Reading an antibody interface on hydroxyisourate hydrolase

The binder, an antibody Fv, covers a patch of hydroxyisourate hydrolase built mostly from strands, with loops at its edges and charged side chains scattered among nonpolar ones. Every structure and binding outcome here comes from computation, with nothing measured.

Target sequence: MVLSVEVVDCSFGMAAADVGVVLTRQVGLRWRELASGRTGTDGRLAIWTEPTIDAGIYQLAVDLDGYYSILGAVPLHPRAVVEFRVADPDADLHLPLMVTSNSYLSYRGCG

Starting design: VH: EVQLVESGGGLVQPGGSLRLSCAASGFSIRDDSMHWVRQAPGKGLEWVAKILPLLGTPYYADSVKGRFTISADTSKNTAYLQMNSLRAEDTAVYYCSRKVPGIRGGSNQYWGQGTLVTVSS VL: DIQMTQSPSSLSASVGDRVTITCRASQDIGGYLAWYQQKPGKAPKLLIYSAKTLASGVPSRFSGSRSGTDFTLTISSLQPEDFATYYCQQDGDDEHPTFGQGTKVEIK

Predicted starting complex, target first:
Amino acid sequence: MVLSVEVVDCSFGMAAADVGVVLTRQVGLRWRELASGRTGTDGRLAIWTEPTIDAGIYQLAVDLDGYYSILGAVPLHPRAVVEFRVADPDADLHLPLMVTSNSYLSYRGCG
Amino acid sequence: EVQLVESGGGLVQPGGSLRLSCAASGFSIRDDSMHWVRQAPGKGLEWVAKILPLLGTPYYADSVKGRFTISADTSKNTAYLQMNSLRAEDTAVYYCSRKVPGIRGGSNQYWGQGTLVTVSS
Amino acid sequence: DIQMTQSPSSLSASVGDRVTITCRASQDIGGYLAWYQQKPGKAPKLLIYSAKTLASGVPSRFSGSRSGTDFTLTISSLQPEDFATYYCQQDGDDEHPTFGQGTKVEIK
């Protein structure tokens, strides 16, 4: 599957560019890093691996400290962490993250 | 092309210090985990240390914990291994390695050519 | 730490032979196991990652398999360039990605 991530800064109504993102997967009682990257100018990042992302429990970590420090702010959440399940690895998944300096909201986007 | 170049190896006395460098090109080290792996003469591979991207969290093998420090300078695109309190058993070729499932490219592993560290009185 | 027990420590084989090398993990690592080939004086080369996936440019005579915590590297028909030392490395534990002790494949 391909995992689409989008970060939107709802304080300014704009895409959050150059935001650091790390994807991890649960293995037993531990976490394994799968991928990392940064959002583009459109606030988006497509994540895929070889072999493809399979079924399991995952975490997406988004670096809000890094993003808001450039804007001169200190966010309430230094990072946003979203734990999610991949049940059907043959289907693509879209995960928007709406952020402010004091909140974040994660949901399954419609693709 | 992805390329990793180690430097800073040499002869050092027991108890001494040495800093290894791994200059990276063809990718940004802020996006990938960087590793040090060593191989004593005639022996197998031993993982030494890693530094995670973004947060810079370091991890160490028990054999080097407290003596070695891995770090990264993203402005120079270079990873470092500071080795203190060196012992004869630290004598090895030290490899820098990139181990990342690539976004859009899958998992790749790249290795430098290695730099020899000899700890001898 | 997750201990990787690799066997055999060495083997002798002829060109054309089927060669099998195993690694057993001391605990669940999922499918996150890599196989490397190393020739004398050279850096290791990635052969297989995620237990079964061939790295780019690796010949199809190499294959990997998994059964629980047991992992196997197979060379279906050994070639002259395959005489080398082979290592497994687990990467299911993000904190300590340990290697097996290696298997030397020698010409008979």

The prefixes H: and L: mark the binder's heavy and light chains, and unprefixed residues belong to the target. Numbering is sequential along each chain rather than following an antibody scheme. Each round is compared with the working design, the best so far.

Round 1. L:Asp28 grazes Val27 and Gly28, while L:Tyr32 hydrogen-bonds to Arg25 and rests against Val27, Arg32 and Leu34. Is mutating L:aspartate 28 to glutamate and L:tyrosine 32 to aspartate enhancing, neutral or detrimental for affinity?

Prediction: Strongly detrimental. No reliable binding arrangement emerges. Losing the broad aromatic ring is a plausible cause, though the mutations are not separated. The starting design stays.

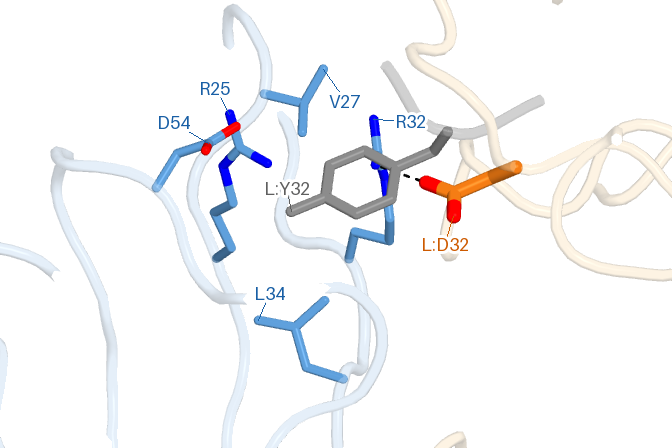
L:Tyrosine 32 to aspartate near Arg25, Val27, Arg32 and Leu34, with the old side chain gray, the new orange and target residues blue. Here and below, any dashes link polar atoms that lie close in one sampled model; the discussion ignores those that don't recur across predictions.

Round 2. H:Leu54, in CDR-H2, lies against Gly20, Val21 and Val22. Would you expect H:leucine 54 to isoleucine to destabilise the complex?

Prediction: No, the complex is likely stabilised. Isoleucine keeps Gly20 and Val22, gives up Val21 and reaches Arg38 and Asp63. Branching closer to the backbone may fit this strand surface better. This becomes the working design.

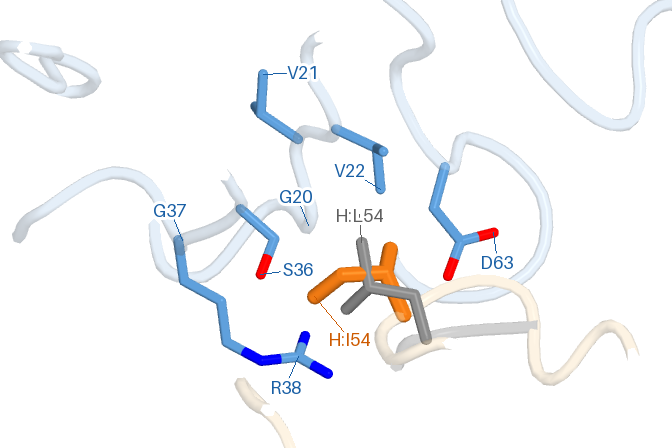
H:Leucine 54 to isoleucine near Gly20, Val22, Arg38 and Asp63.

Round 3. In CDR-H3, H:Ile103 sits against Ala35, and H:Arg104 brushes Ser36, Gly37 and Trp48. How does binding shift, if at all, with H:isoleucine 103 to methionine and H:arginine 104 to isoleucine?

Prediction: It shifts downward. Both new residues only skim Trp48, so lost packing at Ala35 may contribute. The pair is dropped.

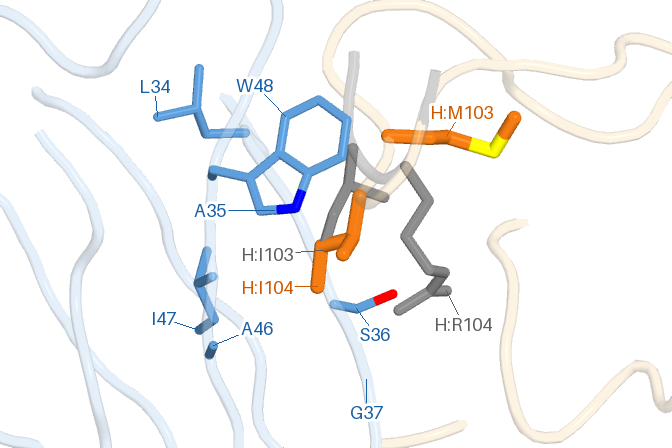
H:Isoleucine 103 to methionine and H:arginine 104 to isoleucine near Ala35 and Trp48.

Round 4. L:Tyr32 hydrogen-bonds to Arg25 and covers Val27, Arg32 and Leu34, while framework residue L:Tyr49 grazes Glu50. Would L:tyrosine 32 to phenylalanine with L:tyrosine 49 to arginine mature affinity?

Prediction: No, affinity stays about flat. Phenylalanine keeps the packing without the hydrogen bond, and L:Arg49 forms a salt bridge with Glu50. The ring may matter more than its hydroxyl, although a gain could be masking a loss. Neither mutation is kept.

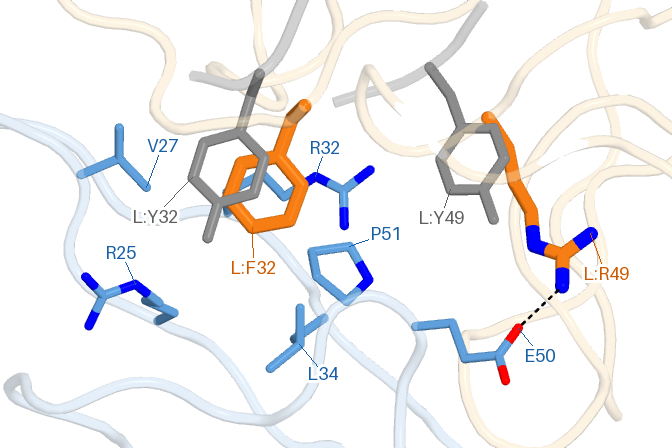
L:Tyrosine 32 to phenylalanine and L:tyrosine 49 to arginine near Arg25, Leu34 and Glu50.

Round 5. L:Tyr32 lies across Val27, Arg32 and Leu34 and bonds to Arg25, while L:Asp91 holds Arg32 through a salt bridge and a backbone hydrogen bond. How would you classify L:tyrosine 32 to arginine with L:aspartate 91 to leucine?

Prediction: Strongly detrimental, with no dependable placement of the binder. Adding positive charge while removing negative charge beside the target's arginines probably disfavors association. Both are discarded.

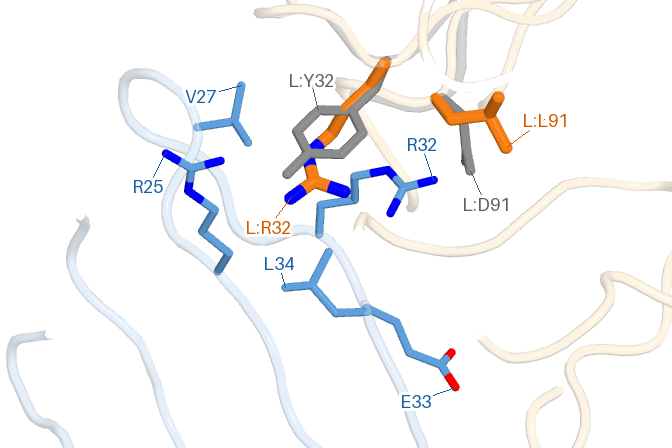
L:Tyrosine 32 to arginine and L:aspartate 91 to leucine, overlaid on the earlier pose near Arg25 and Arg32.

Round 6. H:Arg30 pairs with Asp18 and leans against the like-charged Arg38, while L:Tyr49 brushes Glu50. Would H:arginine 30 to lysine and L:tyrosine 49 to methionine destabilise the complex?

Prediction: No, stability likely stays about the same. Lysine loses the Asp18 salt bridge and remains near Arg38, and methionine finds no lasting partner. A new backbone hydrogen bond between L:Asp94 and Trp31 may compensate. The working design is unchanged.

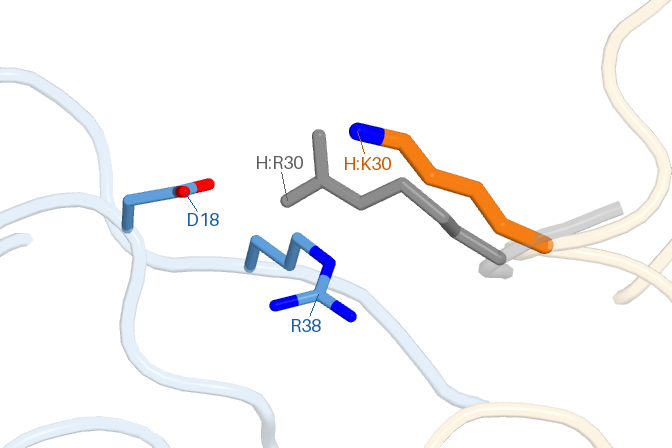
H:Arginine 30 to lysine near Asp18 and Arg38.

Round 7. H:Leu52 skims Glu33, L:Ile29 skims Val27, and L:Tyr32 occupies its site by Arg25 and Leu34. How does binding shift with H:leucine 52 to asparagine, L:isoleucine 29 to tyrosine and L:tyrosine 32 to glutamine?

Prediction: It shifts sharply downward. H:Asn52 hydrogen-bonds to Glu33, but neither new light-chain residue holds the target. The binder moves, separating H:Arg30 from Asp18 and Arg38. Removal of the L:Tyr32 ring is again a suspect, and the set is dropped.

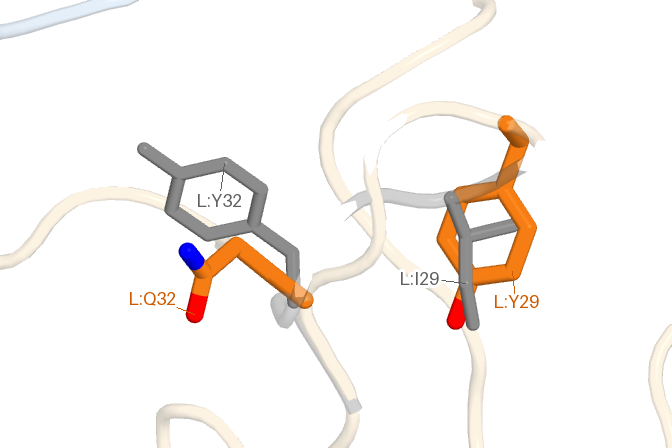
L:Tyrosine 32 to glutamine and L:isoleucine 29 to tyrosine, with the old binder overlaid on the new pose.

Round 8. H:Leu52 grazes Glu33, L:Asp91 pairs with Arg32, and L:Asp94 lies along Arg32 and Glu33, bonding to the latter's backbone despite their like charges. Would H:leucine 52 to valine, L:aspartate 91 to tyrosine and L:aspartate 94 to asparagine mature affinity?

Prediction: No, they erode it severely, and the model settles on no trustworthy complex. Stripping acidic groups from around Arg32 is a likely factor. None is kept.

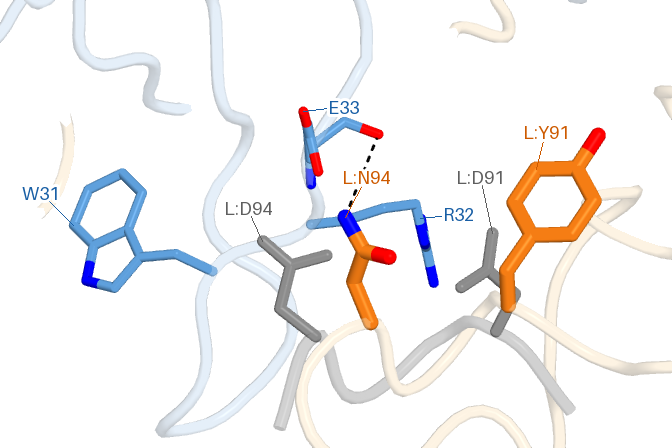
L:Aspartate 94 to asparagine and L:aspartate 91 to tyrosine near Trp31, Arg32 and Glu33.

Round 9. H:Gly106 lies lightly against Glu50, and L:Gly92 against Val27 and Arg32. How would you classify H:glycine 106 to asparagine with L:glycine 92 to phenylalanine?

Prediction: Detrimental. Asparagine bonds to the Glu33 backbone and phenylalanine meets Val27, but the binder repositions, with H:Arg30 trading Asp18 for Asp63. The new contacts apparently do not repay that rearrangement, and the pair is set aside.

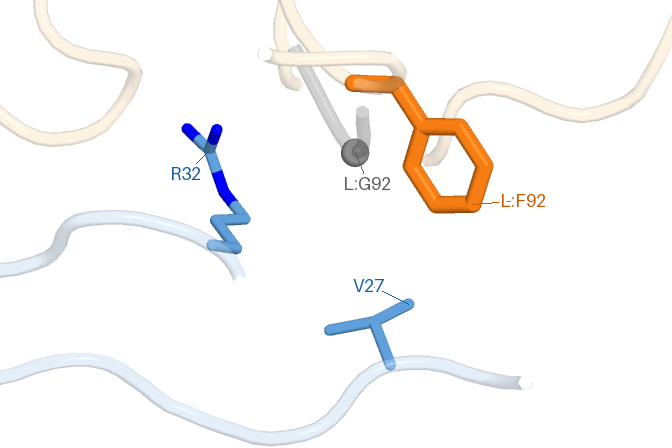
L:Glycine 92 to phenylalanine near Val27 and Arg32.

Round 10. H:Ser33, in CDR-H1, makes slight contact with Glu33. Would H:serine 33 to phenylalanine destabilise the complex?

Prediction: Yes, it is likely destabilised greatly, and no convincing pose is found. A bulky nonpolar ring probably suits this spot beside a carboxylate poorly. Serine stays.

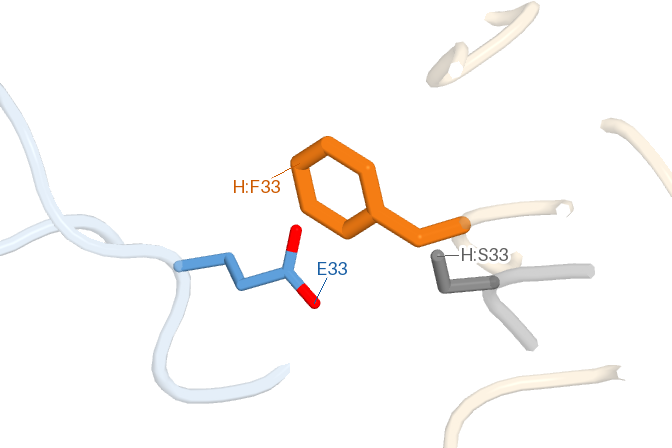
H:Serine 33 to phenylalanine near Glu33.

Round 11. L:Gly92, in CDR-L3, skims Val27 and Arg32. How does binding shift with L:glycine 92 to phenylalanine alone?

Prediction: It shifts downward. The ring contacts Val27 and the backbone bonds to Arg32, yet the binder moves and H:Arg30 again switches to Asp63. This mutation could therefore account for the loss in round 9, perhaps because the loop needs glycine's size or flexibility. Glycine stays.

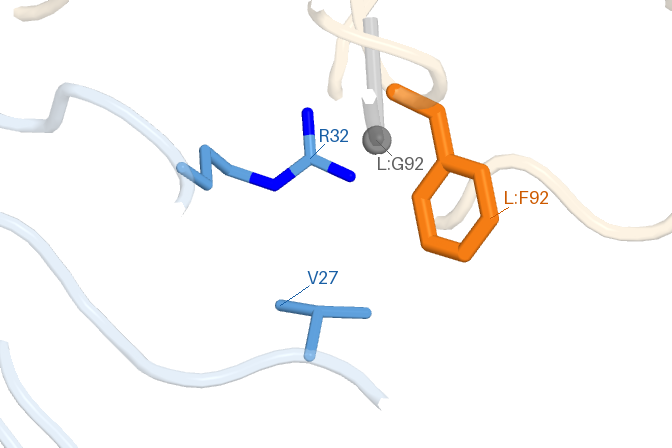
L:Glycine 92 to phenylalanine beside Val27 and Arg32.

Round 12. H:Leu52 brushes Glu33, L:Thr53 brushes Pro51, and L:Tyr32 spans Arg25, Val27, Arg32 and Leu34. Would H:leucine 52 to phenylalanine, L:tyrosine 32 to asparagine and L:threonine 53 to tyrosine mature affinity?

Prediction: No, they erode it. In a shifted pose, H:Phe52 meets Val22 and Glu33, and L:Tyr53 has no stable partner. L:Asn32 hydrogen-bonds to Arg32 but leaves the rest of tyrosine's site, which may outweigh the gains. The set is dropped.

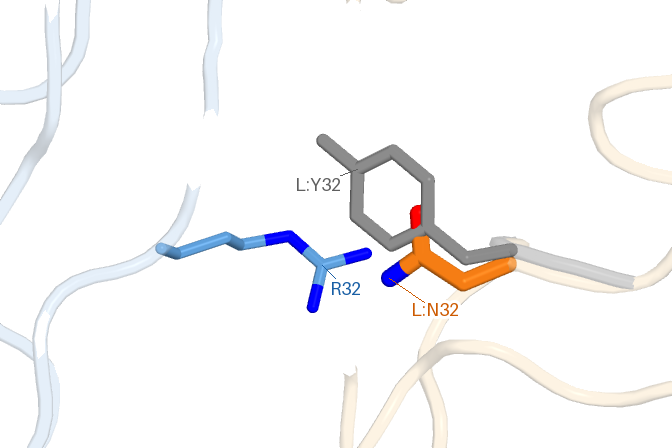
L:Tyrosine 32 to asparagine near Arg32, with the old binder overlaid on the new pose.

Round 13. H:Asp31 forms a salt bridge with Arg38, and H:Ile103 rests against Ala35. How would you classify H:aspartate 31 to lysine with H:isoleucine 103 to phenylalanine?

Prediction: Strongly detrimental, leaving the binder's position unresolved. Charge reversal facing Arg38 should turn attraction into repulsion, though the added ring may also contribute. Both are discarded.

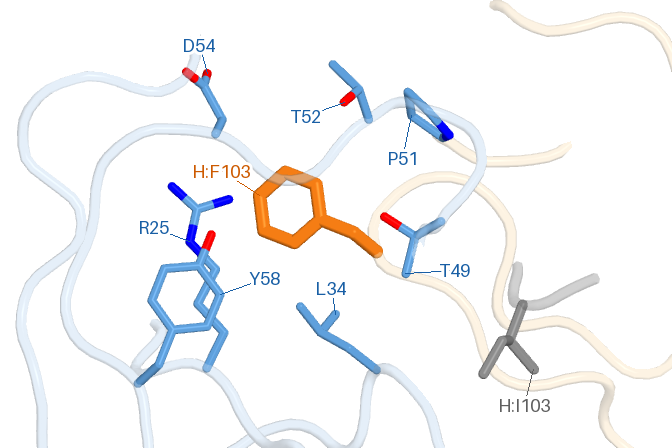
H:Isoleucine 103 to phenylalanine, overlaid on the earlier pose near Leu34, Pro51 and Tyr58.

Round 14. H:Pro53 grazes Val22, Glu33 and Ser36, while H:Pro101 grazes Glu33, Leu34 and Ala35. Would H:proline 53 to leucine and H:proline 101 to leucine destabilise the complex?

Prediction: No, it is likely stabilised. H:Leu101 settles against Glu33 and Ala35, while H:Leu53 makes no persistent contact. Nearby, H:Leu52 gains Val22 and H:Ile54 exchanges Arg38 for Ser36. Fuller packing or freer loop backbones could explain the gain, and both mutations enter the working design.

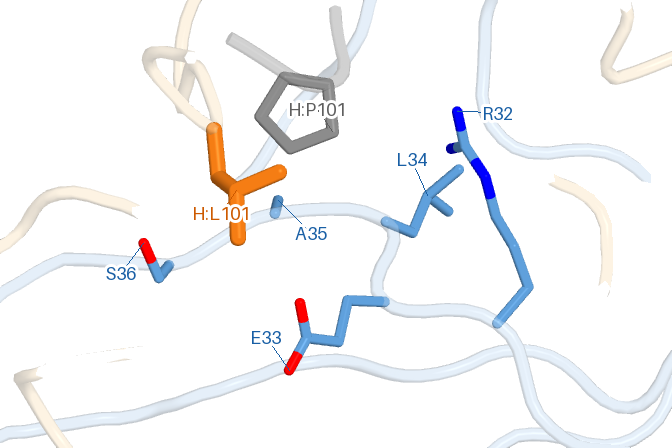
H:Proline 101 to leucine near Glu33, Leu34 and Ala35.

Round 15. L:Gly92 now skims Val27, Arg30, Trp31 and Arg32. How does binding shift with L:glycine 92 to phenylalanine in this background?

Prediction: It shifts sharply downward. The ring meets Val27 and L:Glu95 pairs with Arg30, but H:Ile54 loses Ser36 and Gly37. Bulk here seems to disturb distant packing, so glycine is retained.

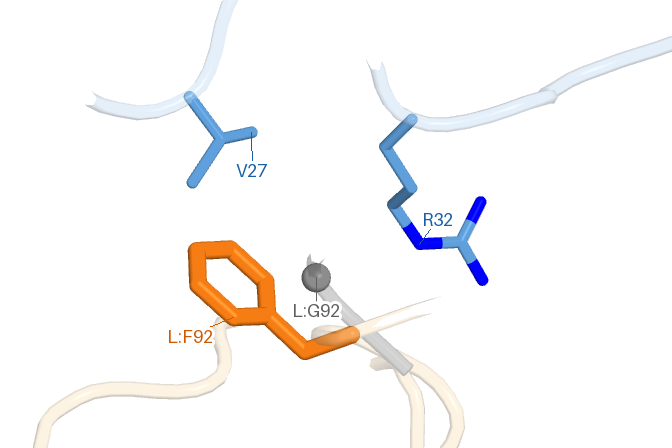
L:Glycine 92 to phenylalanine with Val27 and Arg32.

Round 16. H:Thr57 has no regular target partner, H:Ile103 now lies against Ser36, Leu45 and Ile47, and H:Gly106 brushes Glu50. Would H:threonine 57 to arginine, H:isoleucine 103 to glutamate and H:glycine 106 to asparagine mature affinity?

Prediction: Yes, they mature it. H:Glu103 lies against Trp48 and Glu50, and H:Gly102 gains a backbone-to-backbone hydrogen bond with Leu34. H:Arg57 sits near the like-charged Arg79 and H:Asn106 holds nothing steadily, so side-chain contacts explain little. A better-seated CDR-H3 is one possibility. All three join the working design, with credit unassigned.

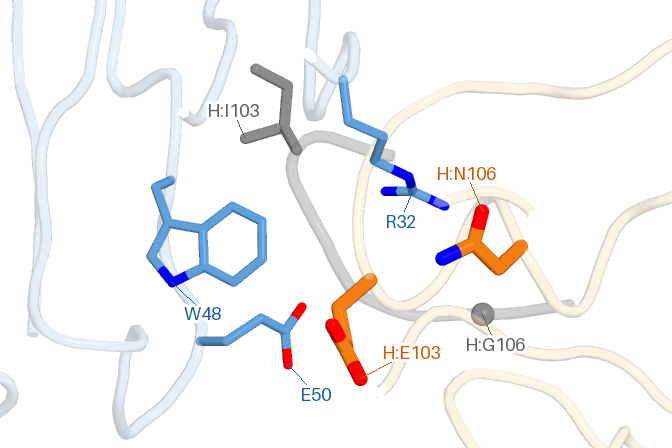
H:Isoleucine 103 to glutamate and H:glycine 106 to asparagine near Trp48 and Glu50, with the old binder overlaid on the new pose.

Round 17. H:Ser33 and H:Gly56 currently lack steady target contacts, and L:Gly30 grazes Arg25 and Val27. How would you classify H:serine 33 to phenylalanine, H:glycine 56 to serine and L:glycine 30 to tyrosine?

Prediction: Strongly detrimental. H:Phe33 presses against Glu33, L:Tyr30 meets Val27, and H:Ser56 stays unengaged. The bond between H:Gly102 and Leu34 disappears. Round 10 makes phenylalanine the leading suspect, and none is kept.

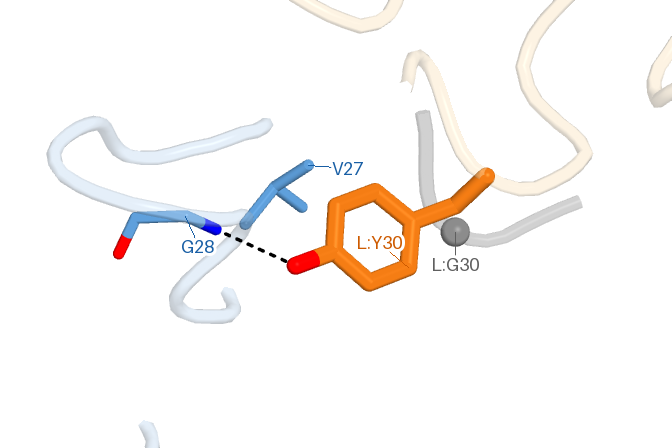
L:Glycine 30 to tyrosine near Val27 and Gly28.

Round 18. H:Gly102 bonds to the Leu34 backbone, while H:Ser33 and L:Gly31 have no lasting contacts. Would H:serine 33 to phenylalanine, H:glycine 102 to serine and L:glycine 31 to aspartate destabilise the complex?

Prediction: Yes, it is likely destabilised greatly. H:Phe33 again meets Glu33, H:Ser102 merely brushes Leu34, and L:Asp31 finds no partner. H:Ile54 also loses Val22. Both the ring and the missing backbone bond may contribute. The set is dropped.

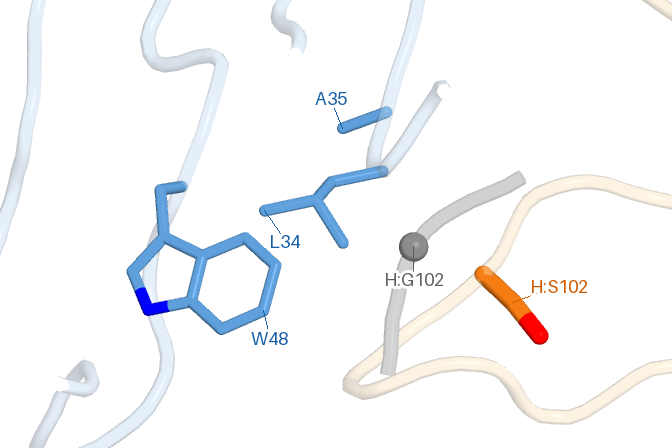
H:Glycine 102 to serine near Leu34, Ala35 and Trp48.

The best design overall comes from round 16 and carries H:Leu53, H:Ile54, H:Arg57, H:Leu101, H:Glu103 and H:Asn106, with the light chain unchanged. It is predicted to bind far better than the start, with moderate confidence in the modelled interface.

Final design: VH: EVQLVESGGGLVQPGGSLRLSCAASGFSIRDDSMHWVRQAPGKGLEWVAKILLILGRPYYADSVKGRFTISADTSKNTAYLQMNSLRAEDTAVYYCSRKVLGERGNSNQYWGQGTLVTVSS VL: DIQMTQSPSSLSASVGDRVTITCRASQDIGGYLAWYQQKPGKAPKLLIYSAKTLASGVPSRFSGSRSGTDFTLTISSLQPEDFATYYCQQDGDDEHPTFGQGTKVEIK

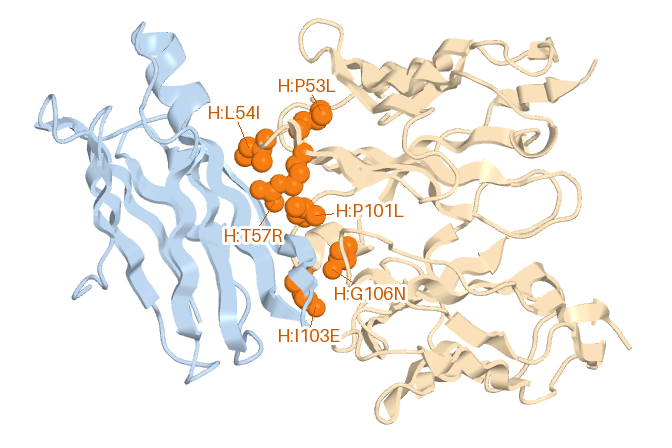
The final complex, with the target pale blue, the binder pale orange and side chains that differ from the start as orange spheres.

For this target, the predictions favor acidic partners for the exposed arginines: H:Asp31 for Arg38, L:Asp91 for Arg32 and L:Asp93 for Arg30, with L:Asp94 along the neighboring backbone. They favor an aromatic ring at L:32 across Arg25, Val27, Arg32 and Leu34, and aliphatic side chains at H:52, H:54 and H:55 over Val22. The best-supported single gain is isoleucine at H:54. In CDR-H3, the favored combination places H:Leu101 against Glu33 and Ala35, H:Gly102 on the Leu34 backbone, H:Glu103 against Trp48 and H:Arg104 opposite Glu50.

The predictions also favor keeping H:33 and L:92 small, since phenylalanine alone at either position lowers modelled affinity. Removing the L:32 ring, replacing L:Asp91 and reversing the charge at H:31 all look best avoided, though each is tested only alongside other mutations.